Q: The target is ribonuclease P protein component 1 from Ferroplasma, or possibly one domain of it.

Target sequence: MNANEVYLMEFIGKNITVKNSHNIKNVGIKGKLIDETKNMMYIWNGSKICSIQKSGTIFGIEFNEGAHYDINGDAILIKPEDRTKEKRKIYKKLRGYESR

Starting nanobody: EVKLVESGGGLVQPGGSLRLSCAASGFTFSTAVVAWYRQTPGKQRDLVADIFRNGRTDYGDSVKGRFTISRDNTKNTVYLQMNSLKPEDTAVYYCTAILPSSATTLLASRSWGQGTQVTVSS

A model of the two together, with the target as the first chain:
């Protein structure tokens, strides 16, 4: 799976870390993604639900087999249920990242 | 230009120690999350350790308690102290950095160094 294709995946249930953020208090928050909206990620850190804006945030997401991907939250300001059908909008934001 | 230069790798016996260094330039170091990853031939790069801009750290399960990541923002340098080295620690070790997100460039969020070889063998 190439790095651009991961942007179309389902993130619910994956291990997720806030790798960097314009909001320094969010940096390093880690847990399971339990919900996602157009603008927000909700991470269960083992004790509370952390509400994290996608905008200005780089997420590290772990998939099966231990594969880690960096996700720029600014590229996914889209409802999760709409991501696949809005594939071209996502790839356009990633600047020429479509295959070819 | 973002530049990350690793040093300190080498050949060491099991149970030994090494200290890796990574000199950074071309970006505001204090705003970056810096990490060490490692890769063995035929495998994906694995997270070894993160040090976040707020000082928090995270470690891969296989190195926790043996490796320590630290940073010196005045020297633009990140370190990895590796103790109690094992043959399975043999890998190329990469320094990486993640800058805060930028609205003008979404692609270049993580930068990588060239790597330094660590070999643990009797």

Where is the site?

A: It covers target strands bearing Lys19, Lys30 and Asp70, and helical residues including Ile24 and Lys93. Numbering is sequential along each chain, not an antibody scheme. All structures and binding outcomes here are computed, with no experiment behind them. Each variant is compared with its parent, the best design so far.

Q: Binder Leu106, in CDR3, rests against target Lys93 and hydrogen-bonds to Asn72 through its backbone. Does Leu106→Asp help or hurt?

A: It hurts predicted binding badly, leaving no reliable pose. Despite the nearby lysine, this spot probably suits a hydrophobic side chain better than a carboxylate.

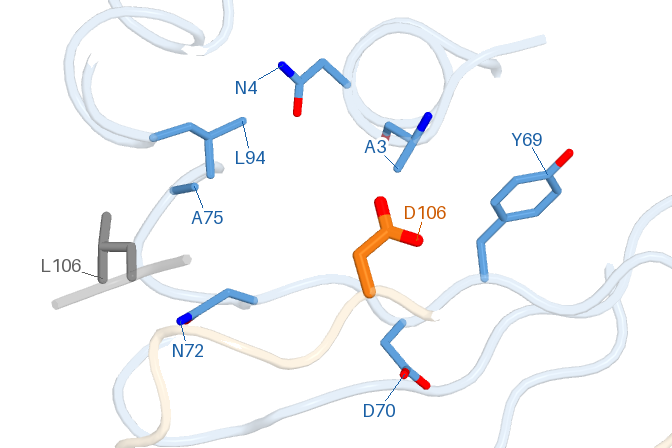
Leu106→Asp overlaid on the parent's pose near target Asn72 and Ala75, with the old side chain gray, the new orange and target residues blue. In every panel, a dashed line is a polar contact in that particular model; only those that persist from model to model count as bonds in the text.

Q: In CDR2, Asp50 forms a salt bridge with target Lys19. Is Asp50→Trp positive, negative or null for affinity?

A: Strongly negative, by prediction. The binder cannot be placed confidently, plausibly because a bulky ring replaces the lysine's charge partner.

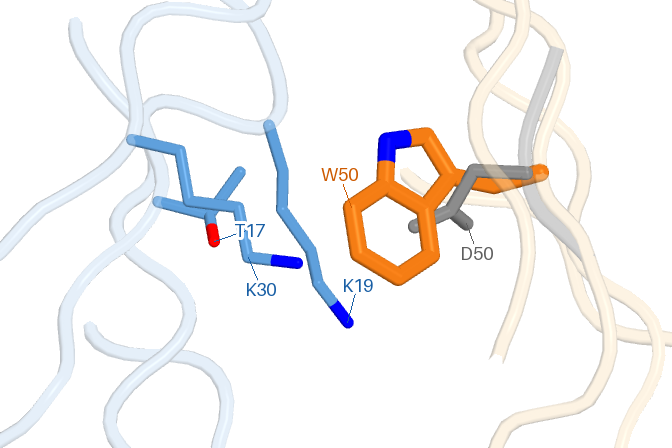
Asp50→Trp beside target Thr17, Lys19 and Lys30.

Q: Binder Asn54 and Arg56 hydrogen-bond to the target backbone at Val27 and Gly28, while Leu107 grazes Leu94 and Tyr97. Does Asn54→Val with Arg56→Met and Leu107→Tyr retain, exceed or fall short of the parent's binding?

A: It is predicted to fall short, with an uncertain pose. Valine and methionine cannot supply those hydrogen bonds, though the tyrosine may also matter.

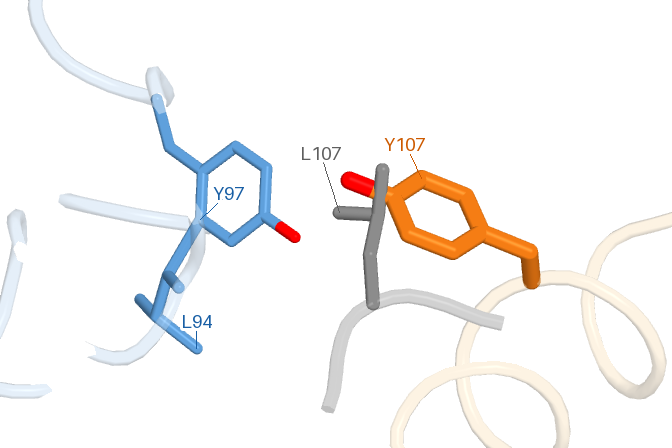
Leu107→Tyr overlaid on the parent's pose near target Leu94 and Tyr97.

Q: Binder Arg53 bonds to target Ser21's backbone and, like Asn54, touches target Ile24. Does binding get better or worse with Asp50→Trp, Arg53→Asn and Asn54→Ile?

A: Much worse in the prediction, with no dependable pose. The tryptophan is damaging alone, so the other two cannot be judged.

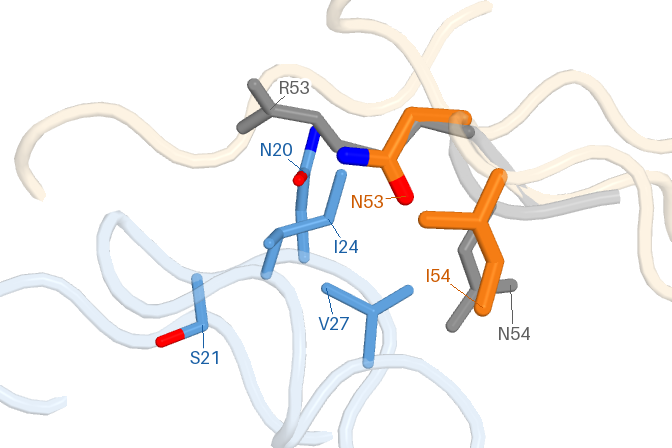
Arg53→Asn and Asn54→Ile overlaid on the parent's pose near target Ser21, Ile24 and Val27.

Q: In CDR3, Ser101 hydrogen-bonds to target His22, Asn72 and Asp74 and touches Gly56 and Ile58. Does Ser101→Pro help or hurt?

A: It helps predicted binding and is carried forward. Proline only brushes target Ile58 and Asn72, so its contacts don't explain the gain; its ring may steady the loop.

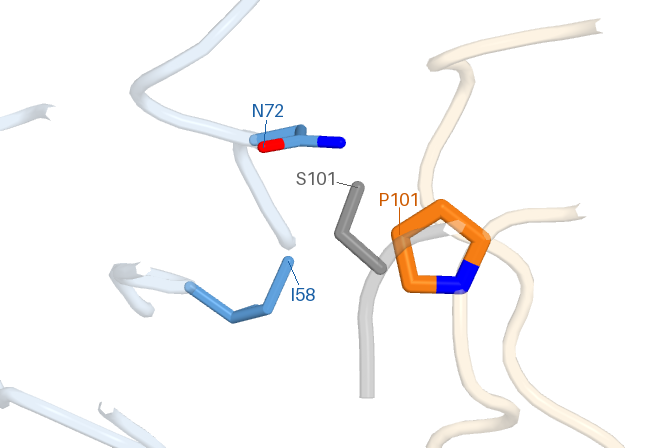
Ser101→Pro near target Ile58 and Asn72, with the parent overlaid on the new pose.

Q: Binder Asp58 pairs with target Lys30, Thr105 bonds to target Leu94's backbone, and Leu99 has no lasting contact. How do Asp58→Asn, Leu99→Ile and Thr105→Gly rate together?

A: Strongly negative for predicted affinity, without a trustworthy pose. Losing a charge and loosening CDR3 could both contribute.

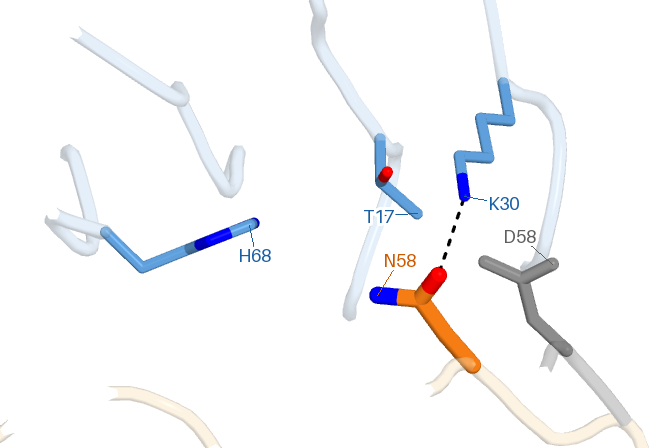
Asp58→Asn near target Thr17, Lys30 and His68.

Q: In CDR3, Ile98 lies against target Lys19, Ile58 and Asp70; Leu106 against Asp74, Ala75 and Lys93; and Leu107 against Leu94. Does Ile98→Phe with Leu106→Tyr and Leu107→Ile match the parent?

A: Modelled binding falls far short. Phe98 loses target Ile58, Tyr106 moves to target Glu98 and Ser99, and Ile107 meets Asn72. The rings may be too bulky for the original fit.

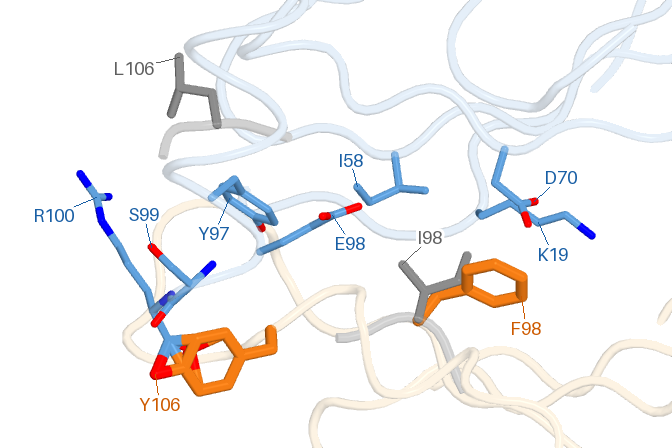
Leu106→Tyr and Ile98→Phe near target Lys19, Asp70 and Glu98, with the parent overlaid on the new pose.

Q: Binder Asn54 bonds to the target backbone at Ile24 and Val27, Pro101 makes only light contact, and Thr104 nothing steady. Are Asn54→Gln, Pro101→Tyr and Thr104→His together better or worse?

A: Much worse, as computed. Gln54 keeps only target Val27, Tyr101 meets His22, and His104 bonds to the backbone from Tyr97 to Ser99. The pose shifts and binder Leu106 loses its Asn72 bond, suggesting that new contacts displace more useful ones.

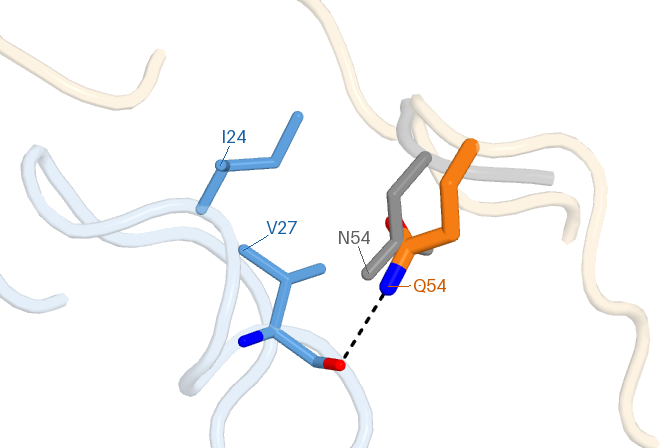
Asn54→Gln beside target Ile24 and Val27.

Q: Back at the CDR3 residues touching target Ile58, Leu94 and Lys93, do Ile98→Phe, Thr105→Asn and Leu106→Thr help or hurt?

A: They hurt predicted binding greatly. Phe98 again misses target Ile58, Asn105 loses the Leu94 bond, and Thr106 only skims Asn72 and Asp74. The loop probably loses its grip on the helical patch.

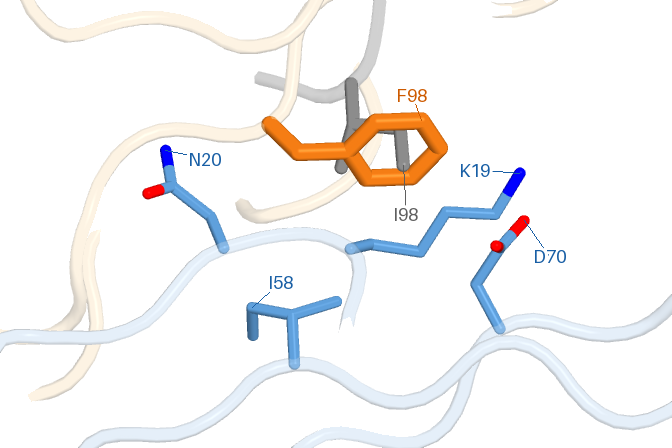
Ile98→Phe among target Lys19, Asn20, Ile58 and Asp70.

Q: How does Asp58→Glu rate, lengthening the binder's partner for target Lys30?

A: Negative for predicted affinity. Glu58 forms salt bridges with both target Lys19 and Lys30, so the contacts don't explain the decline. An extra charge pair need not be a gain.

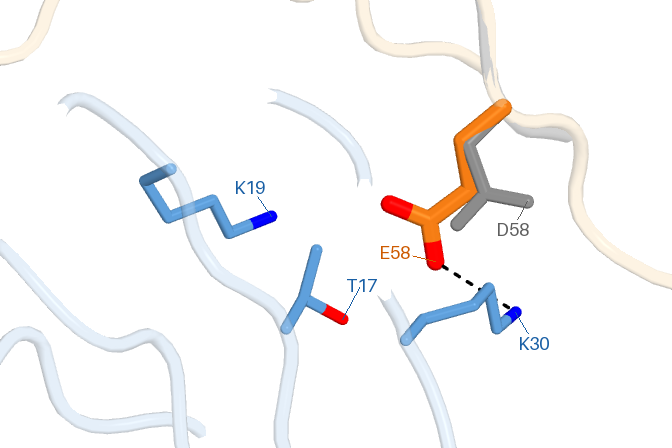
Asp58→Glu near target Lys19 and Lys30.

Q: At the positions facing target Lys30, Leu94 and Lys93, do Asp58→Tyr, Thr105→Glu and Leu106→Val retain the parent's binding?

A: They are expected to fall short. Tyr58 touches target Lys30 and bonds to Gly28's backbone, but Glu105 has no stable partner and Val106 moves to Tyr97. The CDR3 losses may be responsible.

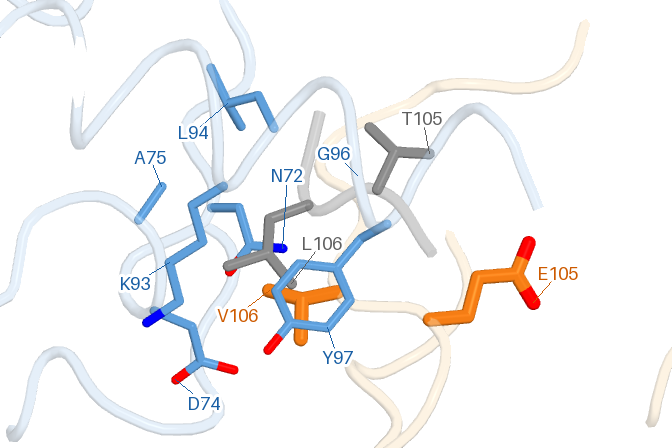
Leu106→Val and Thr105→Glu near target Lys93, Leu94 and Tyr97.

Q: Binder Arg53 bonds to target Asn20 and Ser21, Arg56 lies on Gly28, and Asp58 pairs with Lys30. Is binding better or worse with Arg53→Lys, Arg56→Lys and Asp58→Asn?

A: Far worse, by prediction, with no convincing pose. Lysine may not reproduce arginine's flat, multi-donor tip, but both variants containing Asn58 fare badly, so the cause stays open.

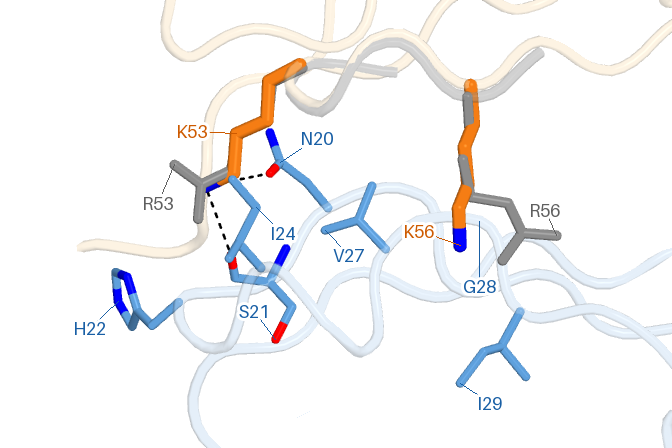
Arg53→Lys and Arg56→Lys near target Ser21, Ile24 and Gly28.

Q: Thr31 in CDR1 bonds through its backbone to target Asn20, while binder Asp50 and Arg110 pair with Lys19 and Asp70. Do Thr31→Ala, Asp50→Asn and Arg110→Asn help or hurt?

A: They hurt modelled binding severely, and the pose is unresolved. Removing two salt bridges at once is a likely reason.

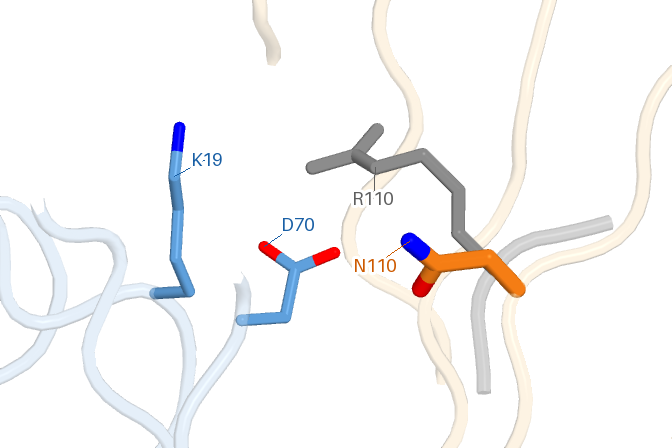
Arg110→Asn overlaid on the parent's pose near target Lys19 and Asp70.

Q: Binder Arg56, Thr105 and Ala108 contact target Gly28, Leu94 and Asp70, respectively. Rate Arg56→Tyr with Thr105→Val and Ala108→Gly.

A: Strongly negative for computed affinity. Tyr56 makes no steady contact, Val105 moves to target Tyr97, and Gly108 scarcely reaches Asn72 and Leu94. Binder Asn54 also loses contacts, so both loops probably suffer.

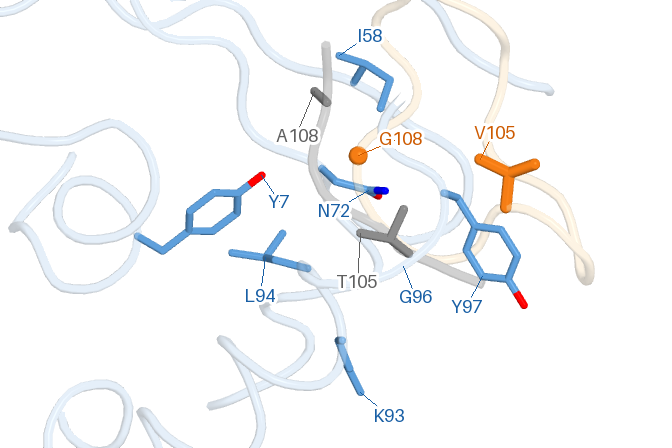
Ala108→Gly and Thr105→Val near target Asn72, Leu94 and Tyr97.

Q: Val33 in CDR1 sits against target Lys19 and Asn20; binder Asp58 and Thr105 still engage Lys30 and Leu94. How do Val33→Thr, Asp58→Leu and Thr105→Ser compare with the parent?

A: They exceed its predicted binding, and all three are kept. Thr33 hydrogen-bonds to target Lys19's backbone, Leu58 lies against Lys30 without a salt bridge, and Ser105 preserves the Leu94 bond. Binder Arg53 loses its Ser21 bond. The added hydroxyl may help, but no substitution is isolated.

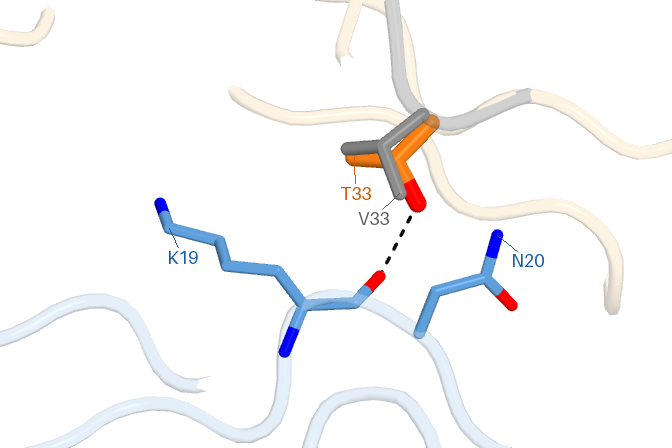
Val33→Thr beside target Lys19 and Asn20.

Q: Binder Ile98 still nestles among target Lys19, Ile58 and Asp70. Is Ile98→His better or worse?

A: Much worse for predicted binding. Histidine keeps those neighbors and adds hydrogen bonds to target Asp70 and Asn20, so its contacts offer no explanation. Burying a polar ring may cost more than those bonds return.

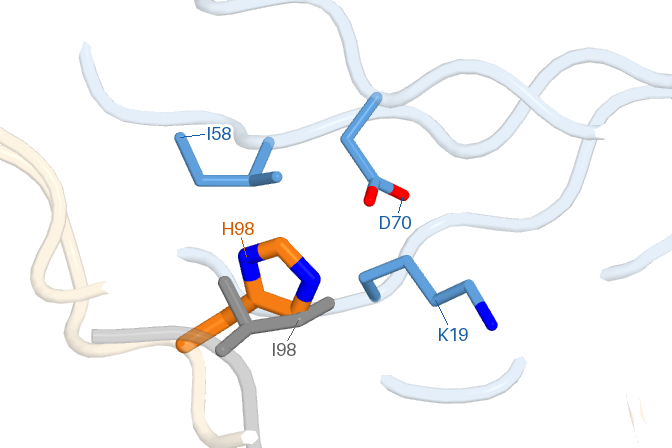
Ile98→His among target Lys19, Ile58 and Asp70.

Q: Ala32 in CDR1 just grazes target Asn20. Does Ala32→Ser help or hurt?

A: Neither, as predicted, so the parent stays. Serine makes the same faint contact, probably too marginal to matter.

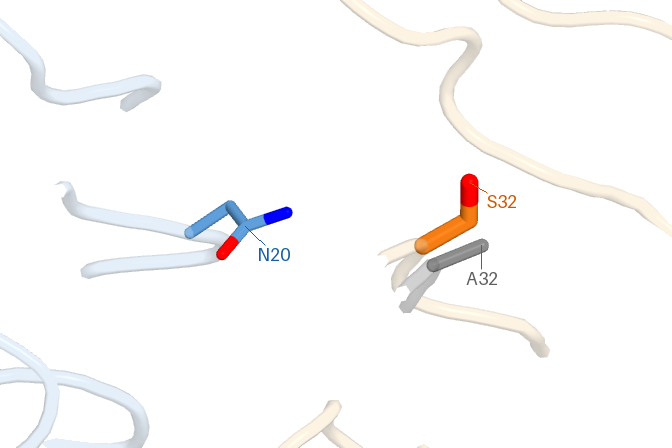
Ala32→Ser near target Asn20.

Q: Which design is best overall?

A: The one carrying Val33→Thr, Asp58→Leu, Ser101→Pro and Thr105→Ser. Its interface is confidently modelled, and its predicted binding is far better than the starting design's.

Final sequence: EVKLVESGGGLVQPGGSLRLSCAASGFTFSTATVAWYRQTPGKQRDLVADIFRNGRTLYGDSVKGRFTISRDNTKNTVYLQMNSLKPEDTAVYYCTAILPPSATSLLASRSWGQGTQVTVSS

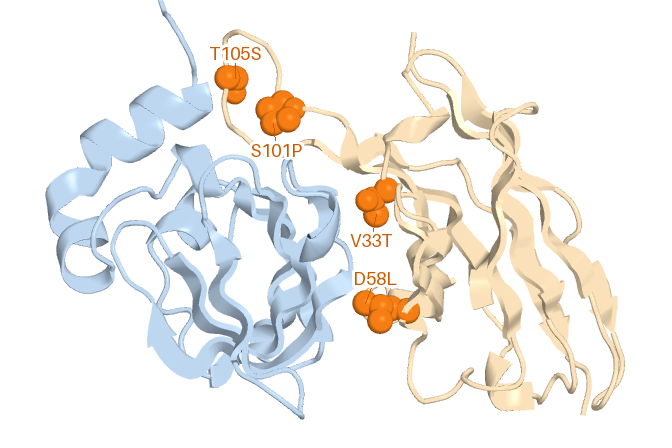
The final complex, with the target pale blue, the binder pale orange and side chains changed from the start as orange spheres.

Q: What does this target want from a binder?

A: The predictions favor branched hydrophobic side chains in CDR3: Ile98 against target Lys19, Ile58 and Asp70, and Leu106 against target Asp74, Ala75 and Lys93. They also favor keeping binder Asp50 opposite target Lys19 and, less certainly, Arg110 opposite Asp70. Proline is preferred to serine at binder position 101.

Combined substitutions suggest keeping side chains that hydrogen-bond to the target backbone, namely Thr33, Asn54, Arg56 and Ser105. Binder position 58 need not be acidic, and Phe52 covers target Thr17, Lys19, Val27 and Gly28 but is never varied.

The predictions disfavor tryptophan at binder position 50, glutamate at 58, rings at 98 and aspartate at 106. Extra polar contacts alone do not guarantee better predicted binding.